The target is an ERCC1-like central domain-containing protein from Tylenchoidea, possibly just one domain of it: MEDLASPECSGVDSKRILPIATNESVGSFPSRLKINKKRQEGNPLIKYIRNVVFEWDSEIKSDFECSRNCGIVYLSAKYHKLHPGYIETRLKDLSRYRIKILLLLVNVDDPSFLLRDLNLLCYRVQITLVLSYSVEEAAEYVETFKKTENKNFEKALEDINKWKQQ

The starting design is an 80-residue minibinder: GKEEYMELFNMLVDELQQIAEKKLKKKGKKKKAKKVKAALATAVTEAREAFEDSSDDEDDSAALARIIKKLMEKFKKIVE

Computed backbone of the complex, before any changes:
């Protein structure tokens, strides 16, 4: 059900000046994958991110930012067992994103109760729970979310550029 | 919901408008310029309303791409 604070945002924003990166070789429009440096630079997952361009960013609240609208918090199940309150605080860091993802590394034996609890938490706060069973699989999910965000914008730009050159 | 995508939408619409104006100058269609500009403005208004009204079931980035493509095809027909 739509929450309607019905904004009248059909407005023309004549003062919006954007430095337009129209060079298709940049490959970063609308944005590059951003990875939080403090939380993720030692994560073995990083070496498996091989198919998307990324940059380190210490200002994002999420662990990975696929676009201005898509954020990912990464959680090891082992870490969750040691620090069960941590994740509730971190999920608030996703509040600004329209697409909110908790990427869980299931690296514990007998995860049933943990998965049930996290699934209920994610349902309550409207966050998508994604399970991975290896750091390589987790990296593949991060890449997949980034590639999906890029594809629609890249197609639109490609079509516009074709018409521009006709 | 769609505020972030509206910025991208407006940027793409501005690019289409610039392309259309350049192509109209190239063809030298002075006599029809007022009608053509009105048709382009109407198409932009309709596209913006379609994006704002698009279903929550459809991903906003997919809706943006679909609607921008339709707008471009209308622009092509208008500027011939």
């Amino acid at each position: 059900m739509e929450d309607l604070a019905s904004p009248e945002c059909s407005g023309v924003d004549s003062k919006r000046i954007l430095p337009i990166a129209t060079n298709e070789s940049v490959g970063s429009f609308p944005s590059r994958l951003k990875i939080n440096k403090k939380r993720q630079e030692g994560n073995p997952l990083i070496k498996y991110i091989r198919n998307v361009v990324f940059e380190w960013d210490s200002e994002i609240k999420s662990d990975f930012e696929c676009s201005r609208n898509c954020g990912i918090v990464y959680l090891s199940a082992k870490y969750h067992k040691l620090h069960p309150g941590y994740i509730e605080t971190r999920l608030k860091d996703l509040s600004r994103y329209r697409i909110k993802i908790l990427l869980l590394l299931v690296n514990v034996d007998d995860p049933s109760f943990l998965l049930r609890d996290l699934n209920l938490l994610c349902y309550r706060v409207q966050i998508t729970l994604v399970l991975s069973y290896s750091v390589e699989e987790a990296a593949e999910y991060v890449e997949t979310f980034k590639k999906t965000e890029n594809k629609n914008f890249e197609k639109a730009l490609e079509d516009i550029n074709k018409w521009k050159q006709q | 919901g769609k505020e972030e995508y509206m910025e991208l939408f407006n940027m793409l619409v501005d690019e289409l408008q610039q392309i259309a104006e350049k192509k109209l100058k190239k063809k030298g269609k002075k006599k029809k310029a007022k009608k053509v500009k009105a048709a382009l403005a109407t198409a932009v208004t309709e596209a913006r309303e379609a994006f704002e009204d698009s279903s929550d079931d459809e991903d906003d980035s997919a809706a943006l791409a679909r609607i921008i493509k339709k707008l471009m095809e209308k622009f092509k027909k208008i500027v011939e």

The site centres on a helical stretch of the target, where hydrophobic Phe153, Leu157, Ile160 and Trp163 lie between polar Asn152 and Lys164. The binder meets it with helices 1 and 3. Nothing here is measured: all structures and effects on binding are a model's predictions. Each variant is built on the best design so far, the baseline, and compared with it.

## Variant 1

What does valine in place of Met11, on helix 1, do?

Result: Predicted affinity holds level, and the baseline stays. Methionine rests against the target's Leu18, while the shorter valine finds no steady partner, so that contact seems to matter little.

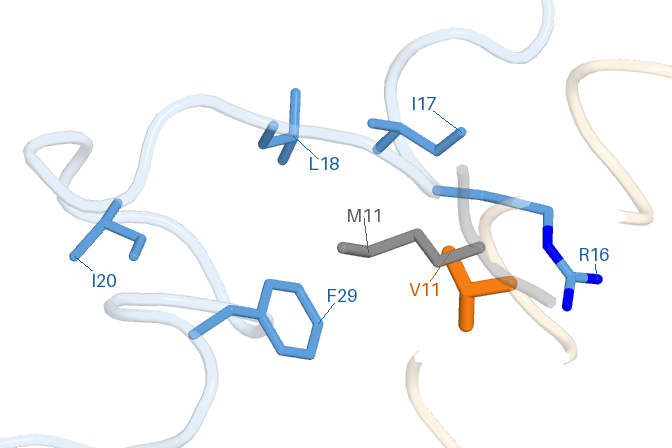
Valine in place of Met11 near target Leu18 and Phe29, with the old side chain gray, the new orange and target residues blue. Each close-up shows one of several predicted models, with close polar atoms joined by dashes; only those that persist from model to model count as bonds in the text.

## Variant 2

What about phenylalanine in place of Leu8 and lysine in place of Glu15, both on helix 1?

Result: The pair scores about even and is set aside. In a shifted pose, position 8 keeps target Phe153 but leaves Phe29 and Pro30. Position 15, its charge reversed, trades a salt bridge with target Lys164 for packing against Leu157.

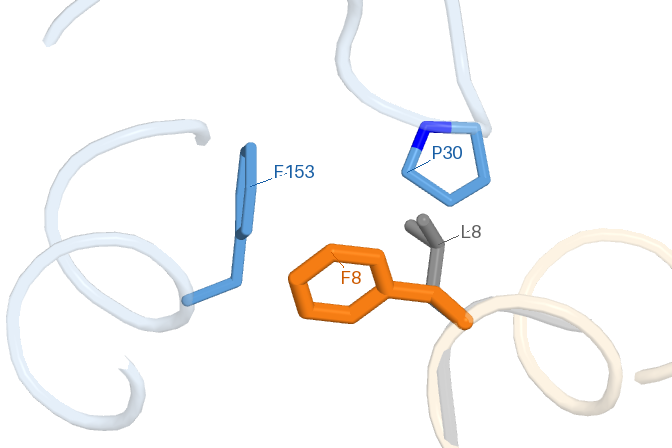
Phenylalanine in place of Leu8 near target Pro30 and Phe153, with the old binder superimposed on the new pose.

## Variant 3

How does tyrosine in place of Glu4, early in helix 1, fare?

Result: The ranking hardly moves, so Glu4 stays. Glutamate has no steady partner, whereas the ring reaches target Arg68 and Asn69 as the pose shifts. Extra contact need not raise predicted affinity.

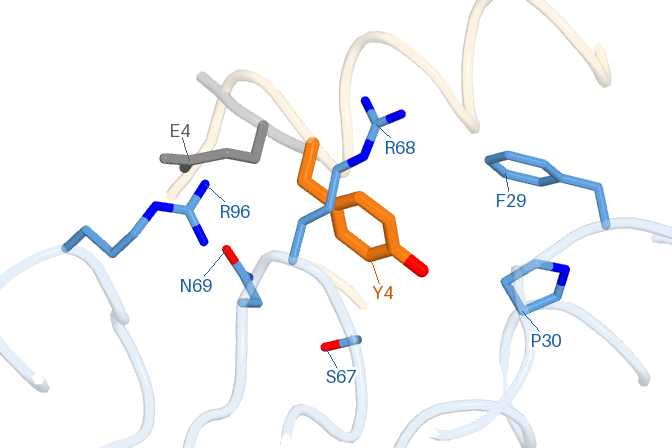
Tyrosine in place of Glu4 near target Arg68 and Asn69.

## Variant 4

What follows from glutamate in place of Leu12 and glutamine in place of Lys76?

Result: Predicted affinity falls, and neither is kept. In the baseline, Leu12 on helix 1 touches target Leu157 and Ile160, and Lys76 on helix 3 touches Trp163. The variant cannot be placed reliably. Burying a charge is a plausible cost, but the changes are not separated.

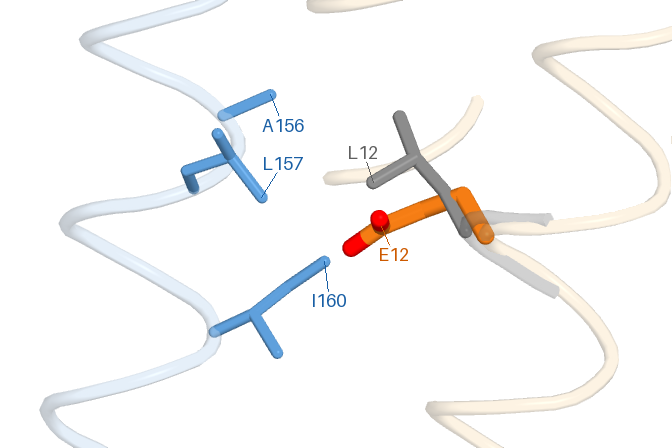
Glutamate in place of Leu12, overlaid on the earlier pose near target Ala156, Leu157 and Ile160.

## Variant 5

Does methionine in place of Leu64, on helix 3, make a difference?

Result: It ranks better and becomes the baseline. Both side chains lie against target Phe153, and flexible methionine may fit the ring more closely. Binder Glu15 also gains contact with target Ile160.

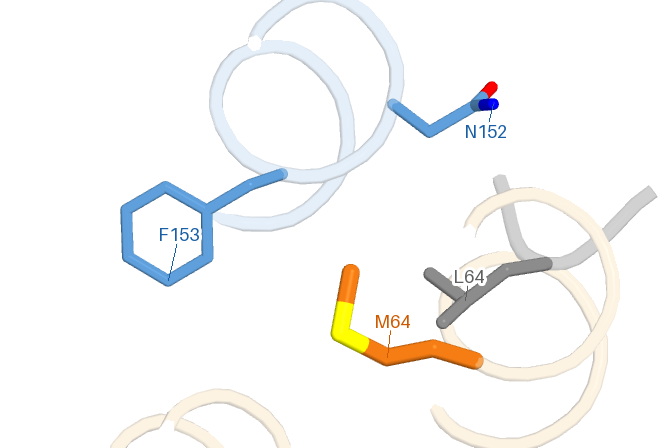
Methionine in place of Leu64 beside target Asn152 and Phe153.

## Variant 6

What happens with lysine in place of Glu7 and arginine in place of Lys69?

Result: Predicted affinity rises, and both carry forward. Neither old residue has a steady partner. Now Lys7 on helix 1 forms a salt bridge with target Glu140, and Arg69 on helix 3 grazes Asp159. The pose shifts, taking binder Leu8 from target Phe29 and Pro30 to Thr144. Charge pairing, the new seating or both may contribute.

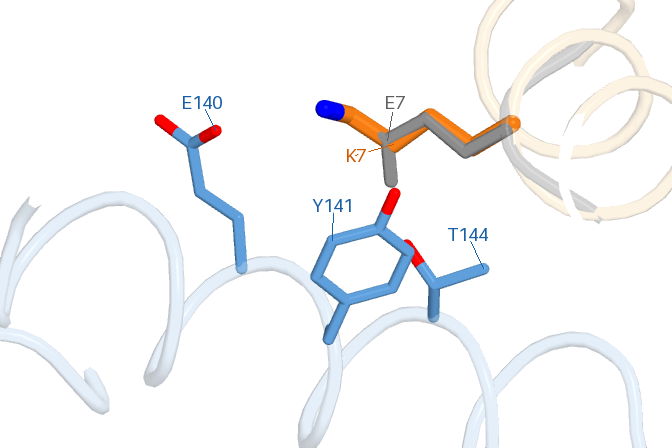
Lysine in place of Glu7 near target Glu140, Tyr141 and Thr144, with the old binder superimposed on the new pose.

## Variant 7

And serine in place of Tyr5, with arginine in place of Ile68?

Result: This scores far below the baseline and is dropped. Tyr5 on helix 1 normally touches target Thr148 and hydrogen-bonds to Asn150, while Ile68 on helix 3 brushes Ala156 and Ile160. No dependable pose emerges, so the lost ring and the charge beside a hydrophobic surface both remain suspects.

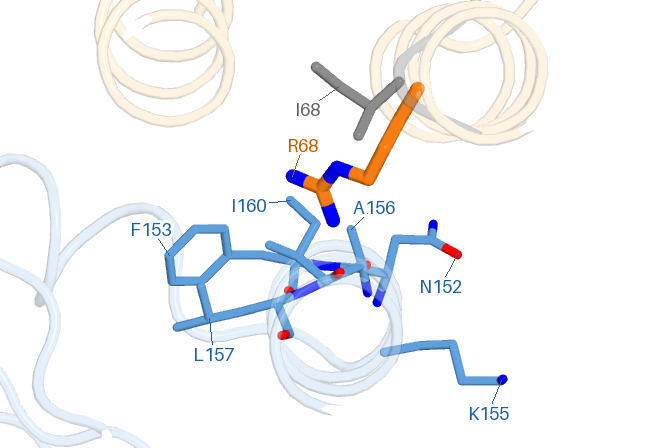
Arginine in place of Ile68, overlaid on the earlier pose near target Ala156 and Ile160.

## Variant 8

What comes of alanine in place of Ser54, in a binder loop?

Result: The change is expected to enhance affinity and joins the baseline. Neither residue steadily touches the target. Binder Glu4 gains contact with target Thr144, but nothing at position 54 explains the gain.

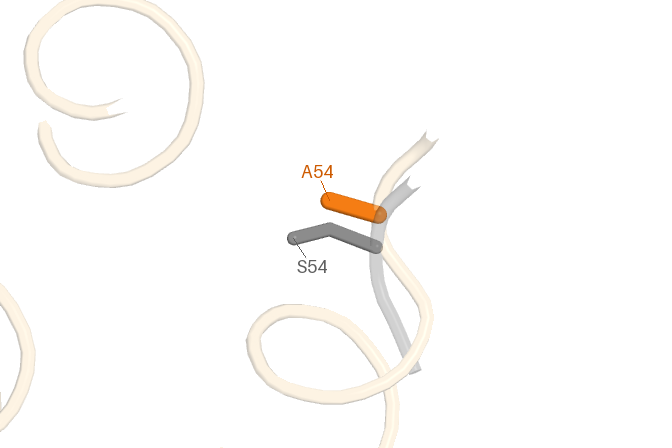
Alanine in place of Ser54, with no target residue near enough to draw.

## Variant 9

How does helix 3 take methionine in place of Ile68?

Result: The variant ranks worse, so isoleucine stays. Both only skim target Ile160. Elsewhere some contacts form, while binder Met11 loses target Thr128, leaving no clear explanation.

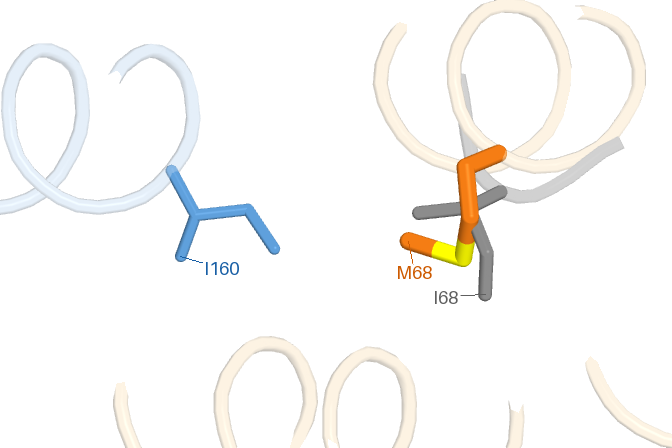
Methionine in place of Ile68 beside target Ile160.

## Variant 10

What does glutamine in place of Lys23, late in helix 1, do?

Result: Predicted affinity is about unchanged, and lysine remains. Glutamine still leans on target Trp163 but loses the hydrogen bonds to the backbone of Trp163 and Gln166. Binder Lys26 picks up the latter, perhaps compensating.

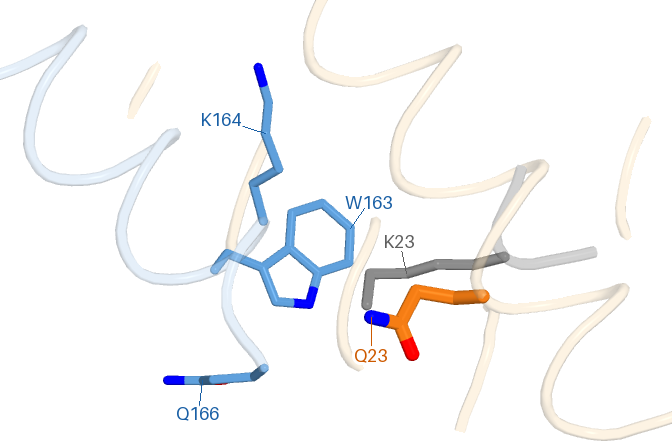
Glutamine in place of Lys23 near target Trp163, Lys164 and Gln166.

## Variant 11

Where does threonine in place of Met64 land?

Result: It scores below the baseline, which keeps methionine. Threonine scarcely reaches target Phe153, and other contacts rearrange. With leucine also behind methionine, this position seems to suit a long, flexible hydrophobic side chain.

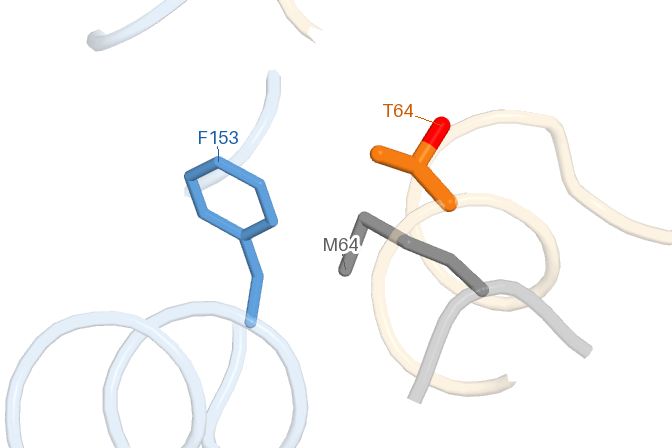
Threonine in place of Met64 beside target Phe153.

## Variant 12

What about methionine in place of Ala20 and asparagine in place of Asp59?

Result: Together they are expected to reduce affinity, and both are discarded. Met20 on helix 1 meets target Trp163 more fully, but neighbouring Ile19 loses target Ile160. Loop position 59 grazes target Asn152 either way. Added bulk or lost charge could be responsible.

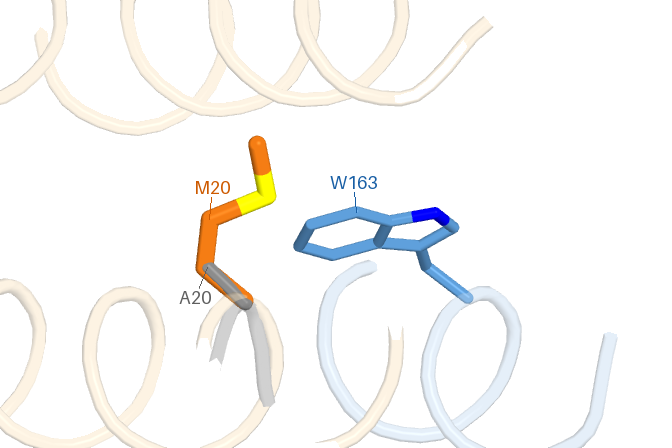
Methionine in place of Ala20 beside target Trp163.

## Variant 13

How does helix 1 fare with leucine in place of Gln18 and valine in place of Ile19?

Result: The pair ranks better, making a new baseline. Gln18 only brushes target Asn119, whereas Leu18 settles against Tyr123. Val19 also meets Tyr123, keeping target Trp163 and Lys164 but releasing Ile160. Covering the tyrosine ring may help, though neither change is tested alone.

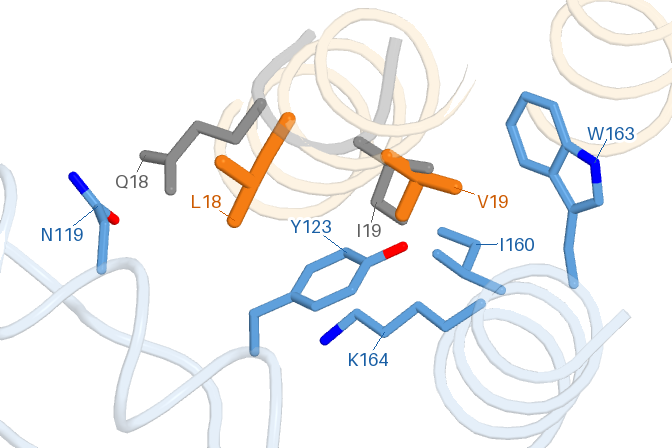
Leucine in place of Gln18 and valine in place of Ile19 near target Tyr123, Trp163 and Lys164.

## Variant 14

What is the effect of tryptophan in place of Leu12?

Result: Predicted affinity falls sharply, and leucine stays. It nestles among target Phe153, Ala156, Leu157 and Ile160, and with tryptophan the model finds no trustworthy pose. The double ring is probably too large for this hollow.

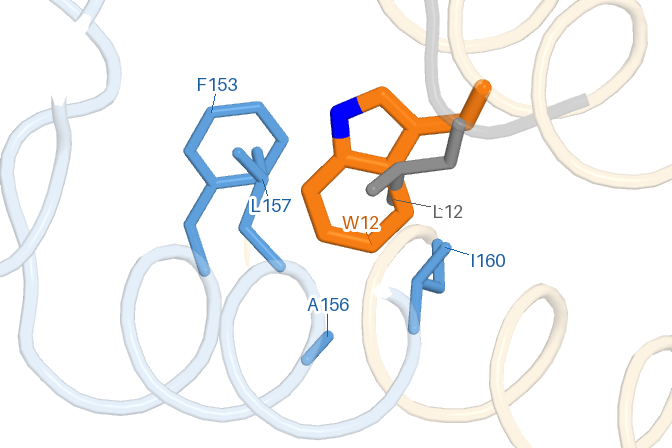
Tryptophan in place of Leu12 among target Phe153, Ala156, Leu157 and Ile160.

## Variant 15

What if serine in place of Tyr5 comes with phenylalanine in place of Met11?

Result: The variant ranks far worse and is rejected. Serine loses tyrosine's hold on target Thr148 and Asn150. Phe11 keeps target Phe145 and Phe153 but swaps Val130 for Thr128. Both variants with Ser5 fall steeply, which suggests the tyrosine matters, although each carries a second change.

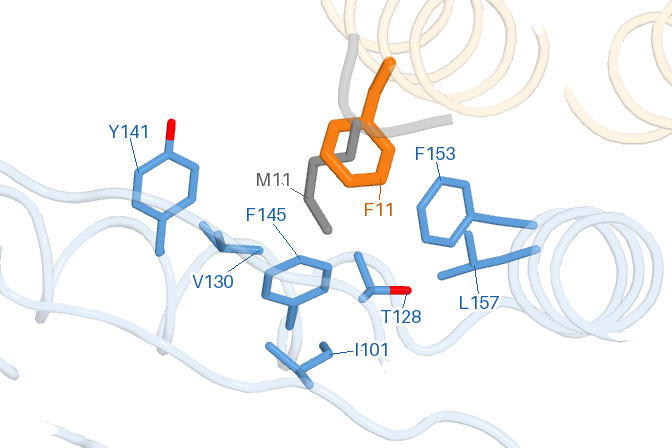
Phenylalanine in place of Met11 near target Thr128, Val130, Phe145 and Phe153.

## Variant 16

What do aspartate in place of Glu4 and glycine in place of Lys31 bring?

Result: They score above the baseline and are adopted. The shorter acid keeps the salt bridge to target Lys147 and adds a hydrogen bond to Thr144. That bond may help, but loop position 31 could also contribute, despite having no steady target contact before or after.

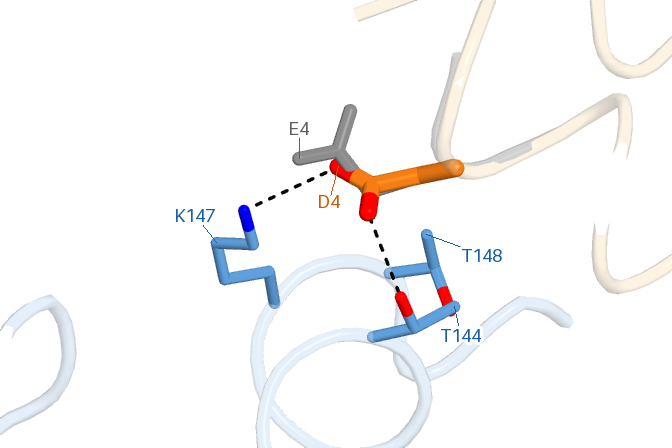
Aspartate in place of Glu4 near target Thr144, Lys147 and Thr148.

## Variant 17

With position 11 now facing different neighbours, what does valine in place of Met11 do?

Result: Predicted affinity again stays about level, and methionine is retained. Valine keeps target Val130 and Phe153 but loses Tyr141 and Phe145. Binder Tyr5 also loses its hydrogen bond to target Asn150, suggesting that bond is dispensable.

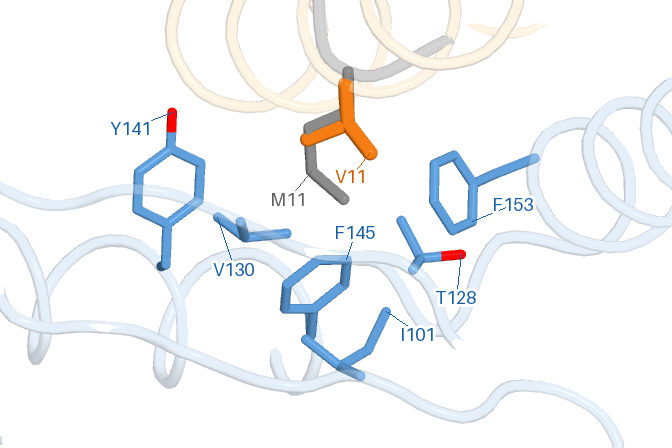
Valine in place of Met11 near target Val130, Tyr141, Phe145 and Phe153.

## What the target wants

Variant 16 is the best overall, ranking far better than the start with a confidently predicted interface. It carries Asp4, Lys7, Leu18, Val19, Gly31, Ala54, Met64 and Arg69: GKEDYMKLFNMLVDELQLVAEKKLKKKGKKGKAKKVKAALATAVTEAREAFEDASDDEDDSAAMARIIRKLMEKFKKIVE

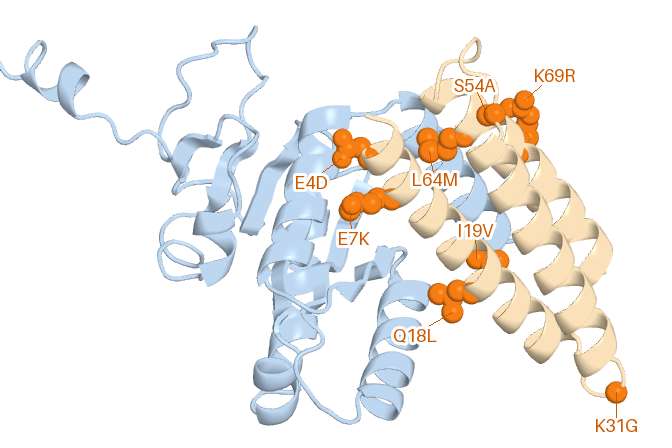
The final complex, with the target pale blue, the binder pale orange and side chains that differ from the start as orange spheres.

The predictions favor a closely fitted hydrophobic centre: binder Leu12 among target Phe153, Ala156, Leu157 and Ile160, and flexible Met64 against Phe153. Position 11 accepts methionine or valine. Binder Leu18 and Val19 cover target Tyr123, while binder Leu16, Phe75 and Val79 gather around target Trp163.

At the rim, they favor a short acid at position 4 facing target Thr144 and Lys147, and probably tyrosine at position 5 against Thr148. Binder Lys7 ends up against target Tyr141 and Thr144, without its earlier salt bridge.

They argue against great bulk at position 12, a short polar residue at 64 and methionine at 68. Less certainly, because those changes come paired with others, they disfavor charge at 12 or 68 and serine at 5.